Scientist: The starting design is a nanobody against a lipocalin-like domain-containing protein from Flavobacterium, with both chains numbered sequentially.
The target is MKKQILTLGAAALLLASCSSDDNGSSSIDQSLLHKKWYYVSYEVGGQNFPYDDHEACGKDYIELKADGTVRDVDVSDCEEVVDQYNYTVDGNTITLSLAGVTRTGKVLKLTGNTLQVEATFDFDGDGTAEVVKENYTSIQ
The nanobody is DVQLQASGGGSVQAGGSLRLSCVASQNLSSFDSLGWYRQVPGSQRERVALIIEDRTLYAGSVEGRFTISRDNAKNSIYLQMNNLKPEDSAVYYCRATRFGRYWGQGTQVTVSS
How does it sit?

Colleague: All structures and outcomes here are computed, with each effect judged by comparing predicted interfaces. The nanobody lays its framework and CDR3 against an acidic sheet. Its Arg45 pairs with target Asp77, its Arg47 and Arg95 with Asp83, and its Arg101 with Asp60, Asp72 and Asp74. CDR2 lies by target Leu98, Ala99 and Val101, while Asp32 in CDR1 meets the target's N-terminal stretch.

Scientist: With that as the template, our best design so far, what does the swap R98L do?

Colleague: Predicted binding is much weaker. Arg98, in CDR3, only grazes target Thr7 and Gly9, yet the leucine variant has no reliable pose. Such faint contacts don't explain the drop.

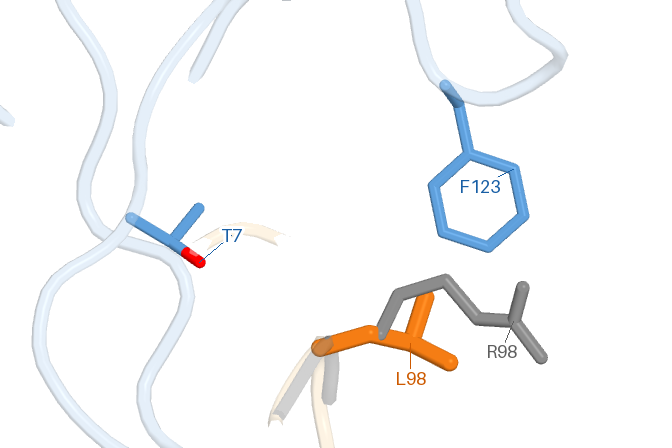
R98L overlaid on the template's pose near target Thr7 and Phe123, with the old side chain gray, the new orange and target residues blue. In every panel, a dashed line is a polar contact in that particular model; a bond that most other predictions lack is treated as absent in the text.

Scientist: How about L50I+T97Y?

Colleague: That is a poorer predicted binder. In CDR2, isoleucine brushes target Leu98 just as leucine does. In CDR3, Tyr97 rests against target Gly9 and Ala10, where threonine has no lasting contact. Neither swap can be blamed individually.

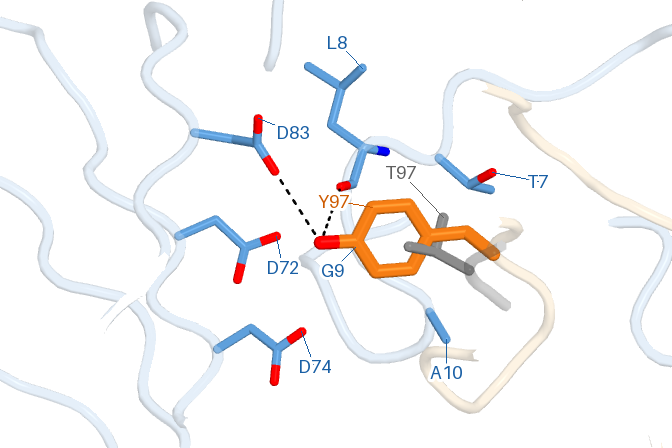
T97Y with target Gly9, Ala10 and Asp72.

Scientist: And R55K+R101S?

Colleague: Predicted binding is about the same. Lys55, in CDR2, still leans on target Val101 but loses arginine's hydrogen bond to the Ala99 backbone. Ser101 gives up the CDR3 salt bridges, and the pose shifts, so those bridges appear dispensable in this pairing.

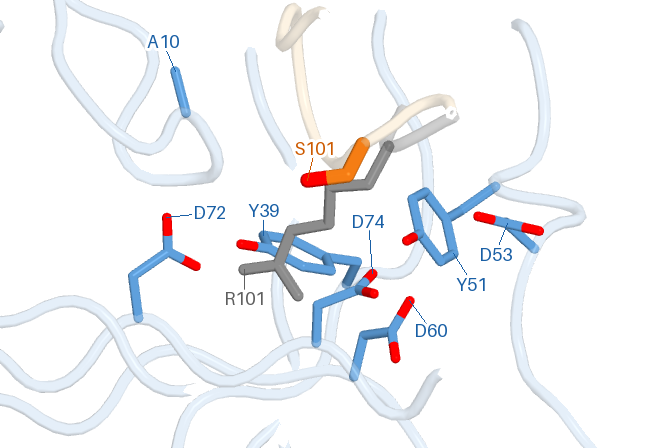
R101S among target Tyr51, Asp53 and Asp74.

Scientist: What does F99D do in CDR3?

Colleague: The modelled interface holds level. Phe99 sits against target Tyr42, Tyr51 and Glu134, whereas aspartate just skims Gln4, Ile5 and Phe123 in a shifted pose. The ring is apparently not essential.

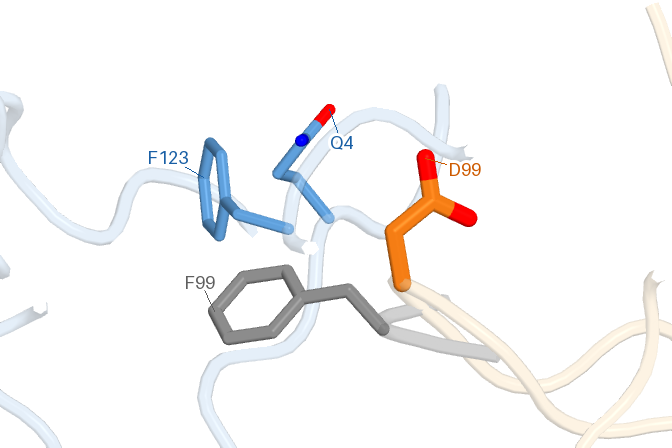
F99D near target Gln4 and Phe123, with the old binder overlaid on the new pose.

Scientist: What about F31W+R101L?

Colleague: This variant is predicted to bind more weakly. Neither ring at CDR1 position 31 engages the target steadily. As the pose moves, Leu101 trades arginine's polar network for contact with target Ile5, Ala10 and Asp74, including a backbone hydrogen bond to Ile5. Leucine may suit those carboxylates poorly, though the swaps aren't separated.

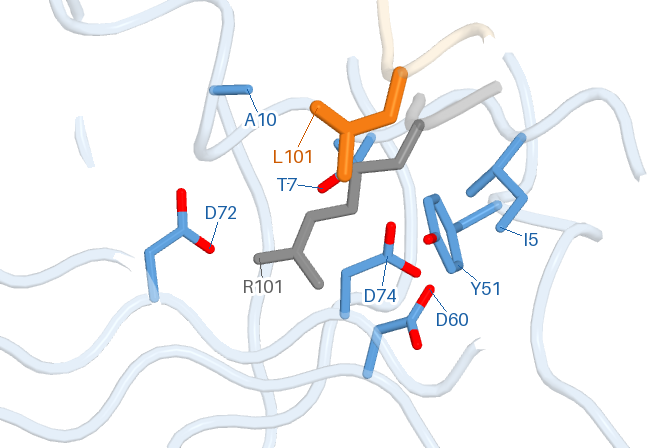
R101L with target Ile5, Ala10 and Asp74.

Scientist: And S29E, in CDR1?

Colleague: Predicted binding hardly changes. Serine has no stable partner, and glutamate only brushes target Lys2 and Phe123, forming no salt bridge.

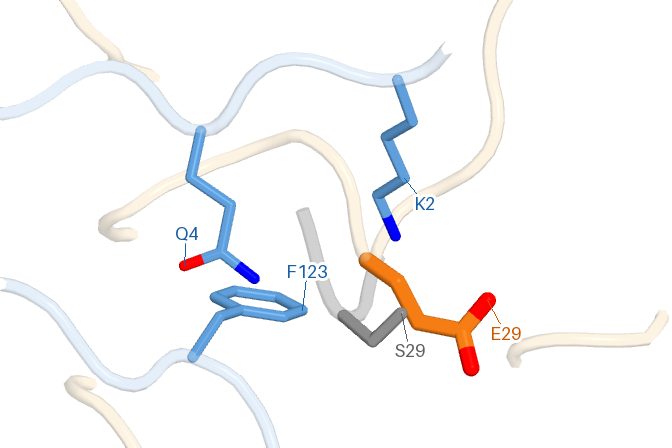
S29E near target Lys2 and Phe123.

Scientist: How does S29N+I52T fare?

Colleague: The modelled interface deteriorates. Asn29 is as uninvolved as serine. In CDR2, Ile52 touches target Leu6, while Thr52 instead meets target Val101 and hydrogen-bonds to the Ala99 backbone. The pose shifts and framework Gln39 loses its hydrogen bond to target Glu79, which may be part of the pair's cost.

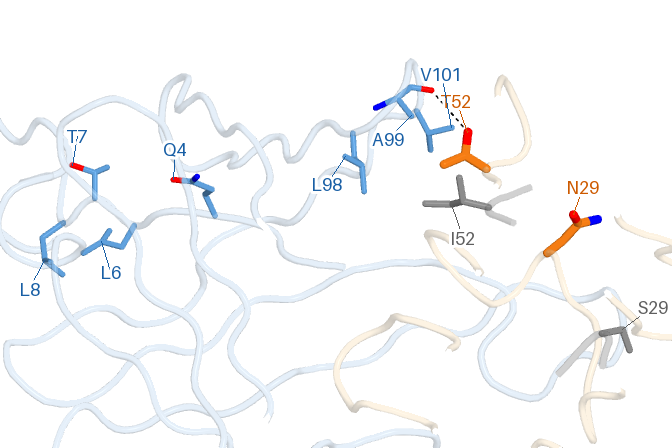
S29N+I52T with target Leu6, Ala99 and Val101.

Scientist: What comes of R55F+F99M?

Colleague: It is a comparable predicted binder. Phe55 keeps the contact with target Val101 but cannot hydrogen-bond to Ala99. Met99 retains target Tyr42, exchanges Tyr51 and Glu134 for Thr7, Phe121 and Phe123, and makes backbone hydrogen bonds to Thr7, Leu8 and Gly9. Gains and losses may cancel.

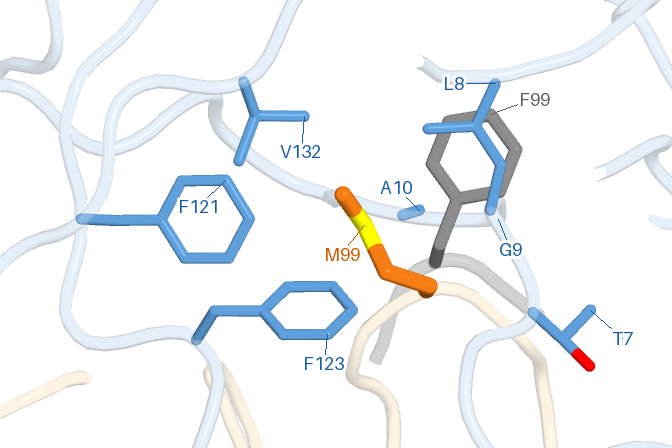
F99M with target Thr7, Gly9, Phe121 and Phe123.

Scientist: And R101V alone?

Colleague: It is predicted to diminish binding. Valine merely lies against target Asp74, with no salt bridges or hydrogen bond to Tyr39, and framework Trp103 loses its packing with target Ser76. Since serine is tolerated alongside Lys55, lost charge may not be the whole story. A nonpolar group among aspartates is probably unfavorable in itself.

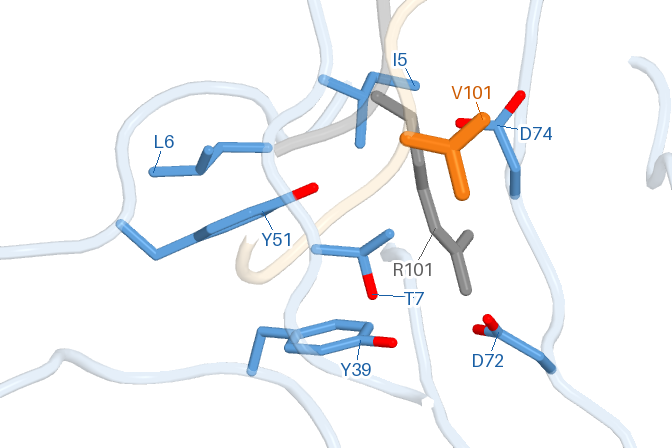
R101V among target Tyr39, Asp72 and Asp74.

Scientist: What about T97H?

Colleague: Predicted binding stays level. Unlike threonine, histidine reaches target Gly9 and Ala10 and hydrogen-bonds to the Ala10 backbone, while the nanobody's Asp32 loses its packing with target Thr7. Extra contact with this stretch brings no evident benefit.

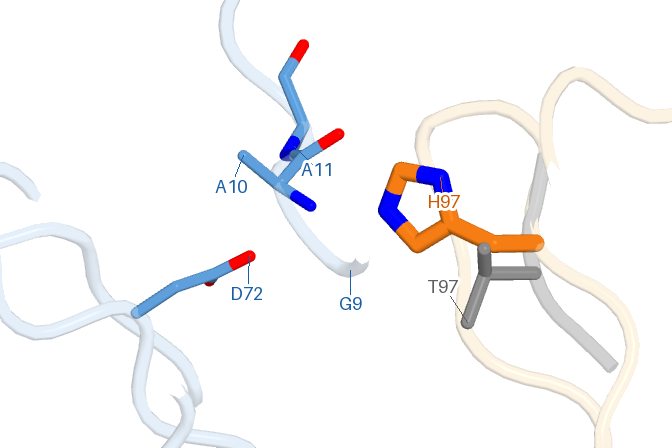
T97H beside target Gly9 and Ala10.

Scientist: And R98Y+R101V?

Colleague: That is a far poorer predicted binder. No dependable pose emerges, so there are no new contacts to read. Valine alone costs less, which suggests that replacing Arg98 adds to the damage in this template, despite its slight contacts.

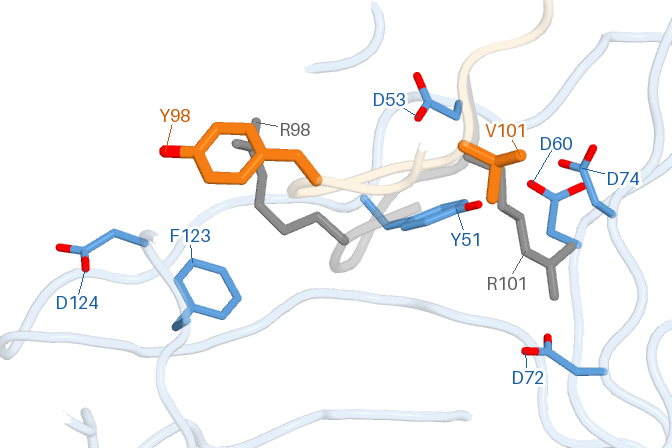
R98Y+R101V with target Asp60, Asp72, Asp74 and Phe123.

Scientist: What does L57H do in CDR2?

Colleague: It leaves predicted binding essentially unchanged. Leucine contacts target Leu98 and Ala99, and histidine keeps only Ala99 in a shifted pose. The position doesn't seem to need an aliphatic side chain.

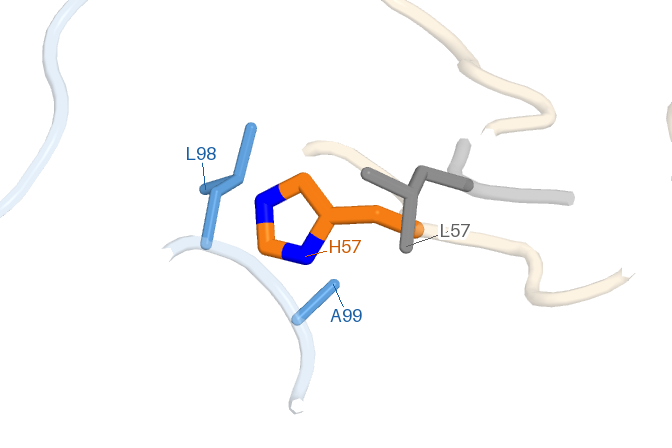
L57H beside target Leu98 and Ala99.

Scientist: How about R95Y?

Colleague: Predicted binding is weaker. Arg95, at the base of CDR3, forms a salt bridge with target Asp83, whereas tyrosine only grazes Asp83 and Tyr85. The pose moves, and framework Tyr37 loses contact with target Val81. A new bridge from the nanobody's Asp32 to target Arg103 doesn't compensate, so positive charge at 95 likely matters.

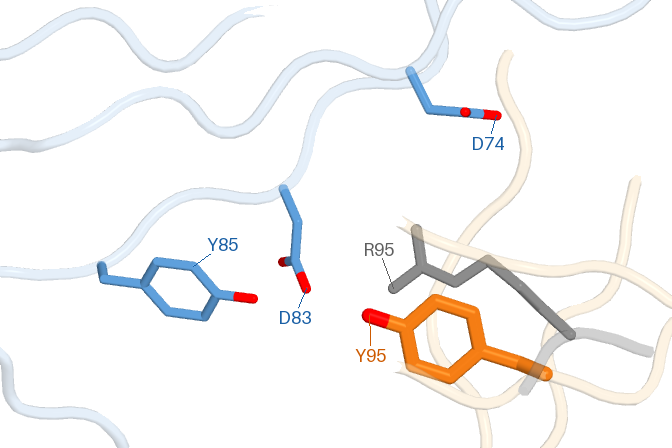
R95Y near target Asp74, Asp83 and Tyr85.

Scientist: And F31S?

Colleague: The modelled interface is about as good as before. Phe31 has no consistent contact to lose, and serine just skims target Phe121 and Asp122. Here the pose shifts and the nanobody's Asp32 and Ile52 lose their packing with target Leu6, as in several other neutral variants.

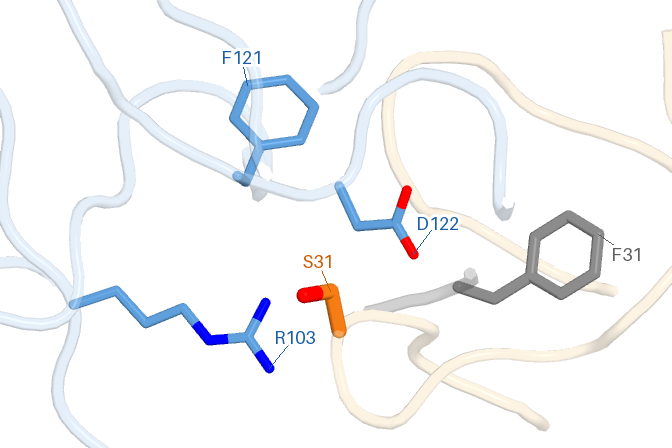
F31S near target Phe121 and Asp122, with the old binder overlaid on the new pose.

Scientist: What about R55K+R101Y?

Colleague: It is predicted to bind more tightly, and becomes the template. Lys55 again keeps target Val101 and drops the bond to Ala99. In a shifted pose, Tyr101 lacks the salt bridges but preserves hydrogen bonds to target Tyr39 and, through its backbone, Asp53. It also hydrogen-bonds to Asp72 and lies against Ala10, Asp60 and Asp74. Lys55 with Ser101 is neutral, so tyrosine makes the difference between those variants, plausibly by combining a broad ring with a far-reaching hydroxyl.

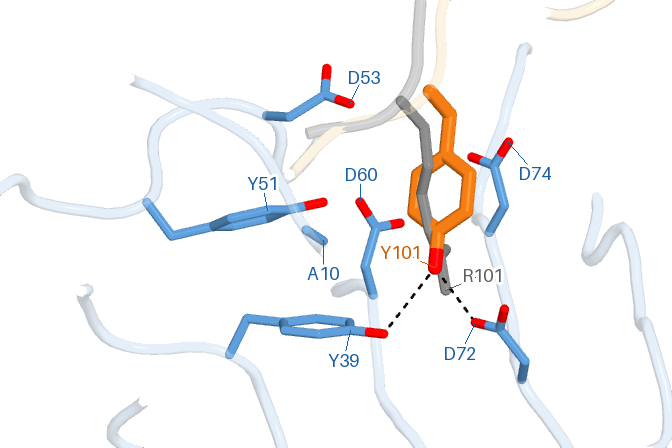
R101Y among target Tyr39, Asp60, Asp72 and Asp74.

Scientist: On that template, what does L57E do?

Colleague: The modelled interface improves, and the swap is carried forward. Glutamate keeps target Ala99 and releases Leu98, which the nanobody's Leu50 now contacts. That rearrangement might help, but no salt bridge appears, and histidine also releases Leu98 without benefit on the earlier template. The contacts explain this only partly.

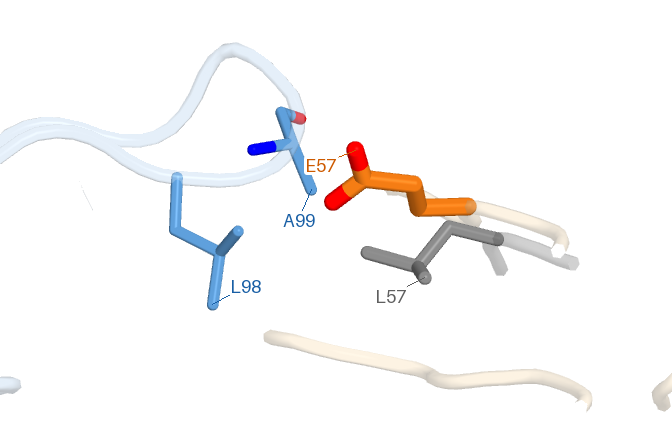
L57E beside target Leu98 and Ala99.

Scientist: And R98L on this template?

Colleague: Here it is predicted to boost binding, so it joins the template. Arg98 only brushes target Thr7 and Leu8, and leucine has no steady contact, leaving the gain unexplained. The same swap is very damaging in the starting design, so its effect depends on the changes at 55, 57 and 101, though we can't say which.

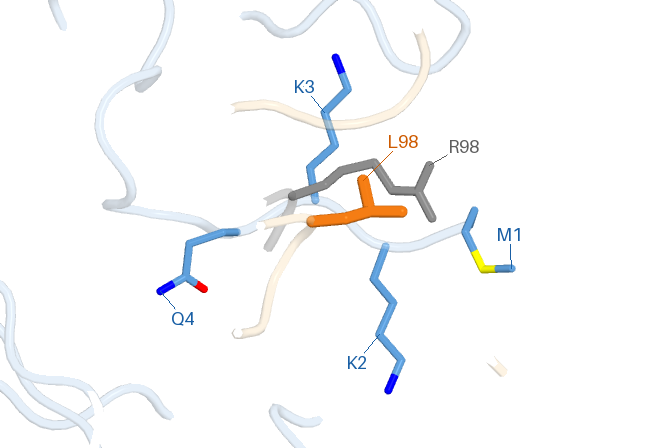
R98L with target Met1, Lys2, Lys3 and Gln4.

Scientist: What does Y101L do?

Colleague: Predicted binding is far weaker, and no trustworthy pose remains. Leucine can't reproduce tyrosine's hydrogen bonds to target Tyr39 and Asp72. Every variant with leucine or valine here fares worse, consistent with a site that needs a polar group.

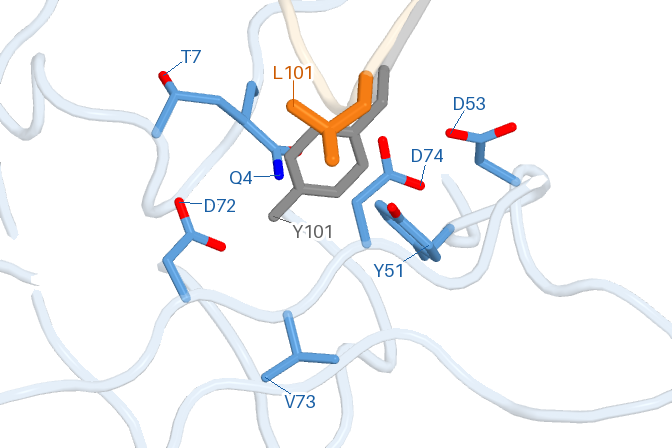
Y101L overlaid on the template's pose near target Asp53, Asp72 and Asp74.

Scientist: Which design is best overall?

Colleague: The one with R55K+L57E+R98L+R101Y, a far better predicted binder than the start, with a confidently modelled interface.
Its sequence is DVQLQASGGGSVQAGGSLRLSCVASQNLSSFDSLGWYRQVPGSQRERVALIIEDKTEYAGSVEGRFTISRDNAKNSIYLQMNNLKPEDSAVYYCRATLFGYYWGQGTQVTVSS

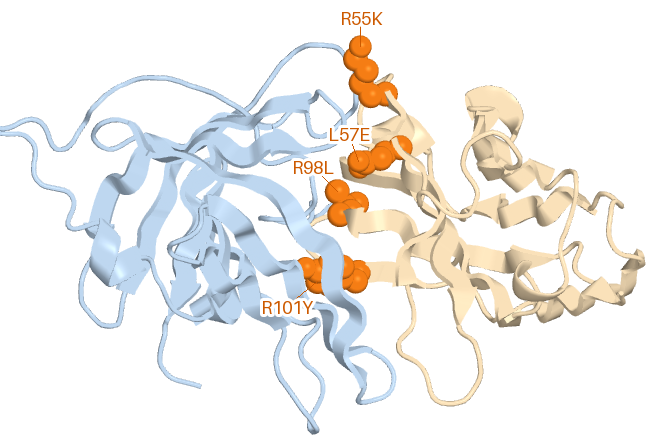
The final complex, with the target pale blue, the binder pale orange and the changed side chains as orange spheres.

Scientist: So what does this target want from a binder?

Colleague: The predictions favor positive charge facing the acidic sheet, with the nanobody's Arg95 against target Asp74 and Asp83, Arg47 against Asp83, and Arg45 against Asp77. Framework Tyr37 and Trp103 cover target Val81 and add hydrogen bonds, while the nanobody's Asp32 and Glu53 pair with target Arg103. Of these binder positions, only 95 is tested directly.

At binder position 101 they favor tyrosine, which both packs and hydrogen-bonds in the aspartate cluster. CDR2 covers target Leu98, Ala99 and Val101, with Lys55 and Glu57 in the best design. The nanobody's Phe99 meets target Tyr42, Phe121 and Phe123, but that position seems tolerant. Leucine at binder position 98 is favored only with the other retained swaps in place.

The predictions argue against leucine or valine at binder position 101, against trading Arg95 for tyrosine, and against relying on the target's N-terminal stretch, where contacts come and go without tracking predicted binding.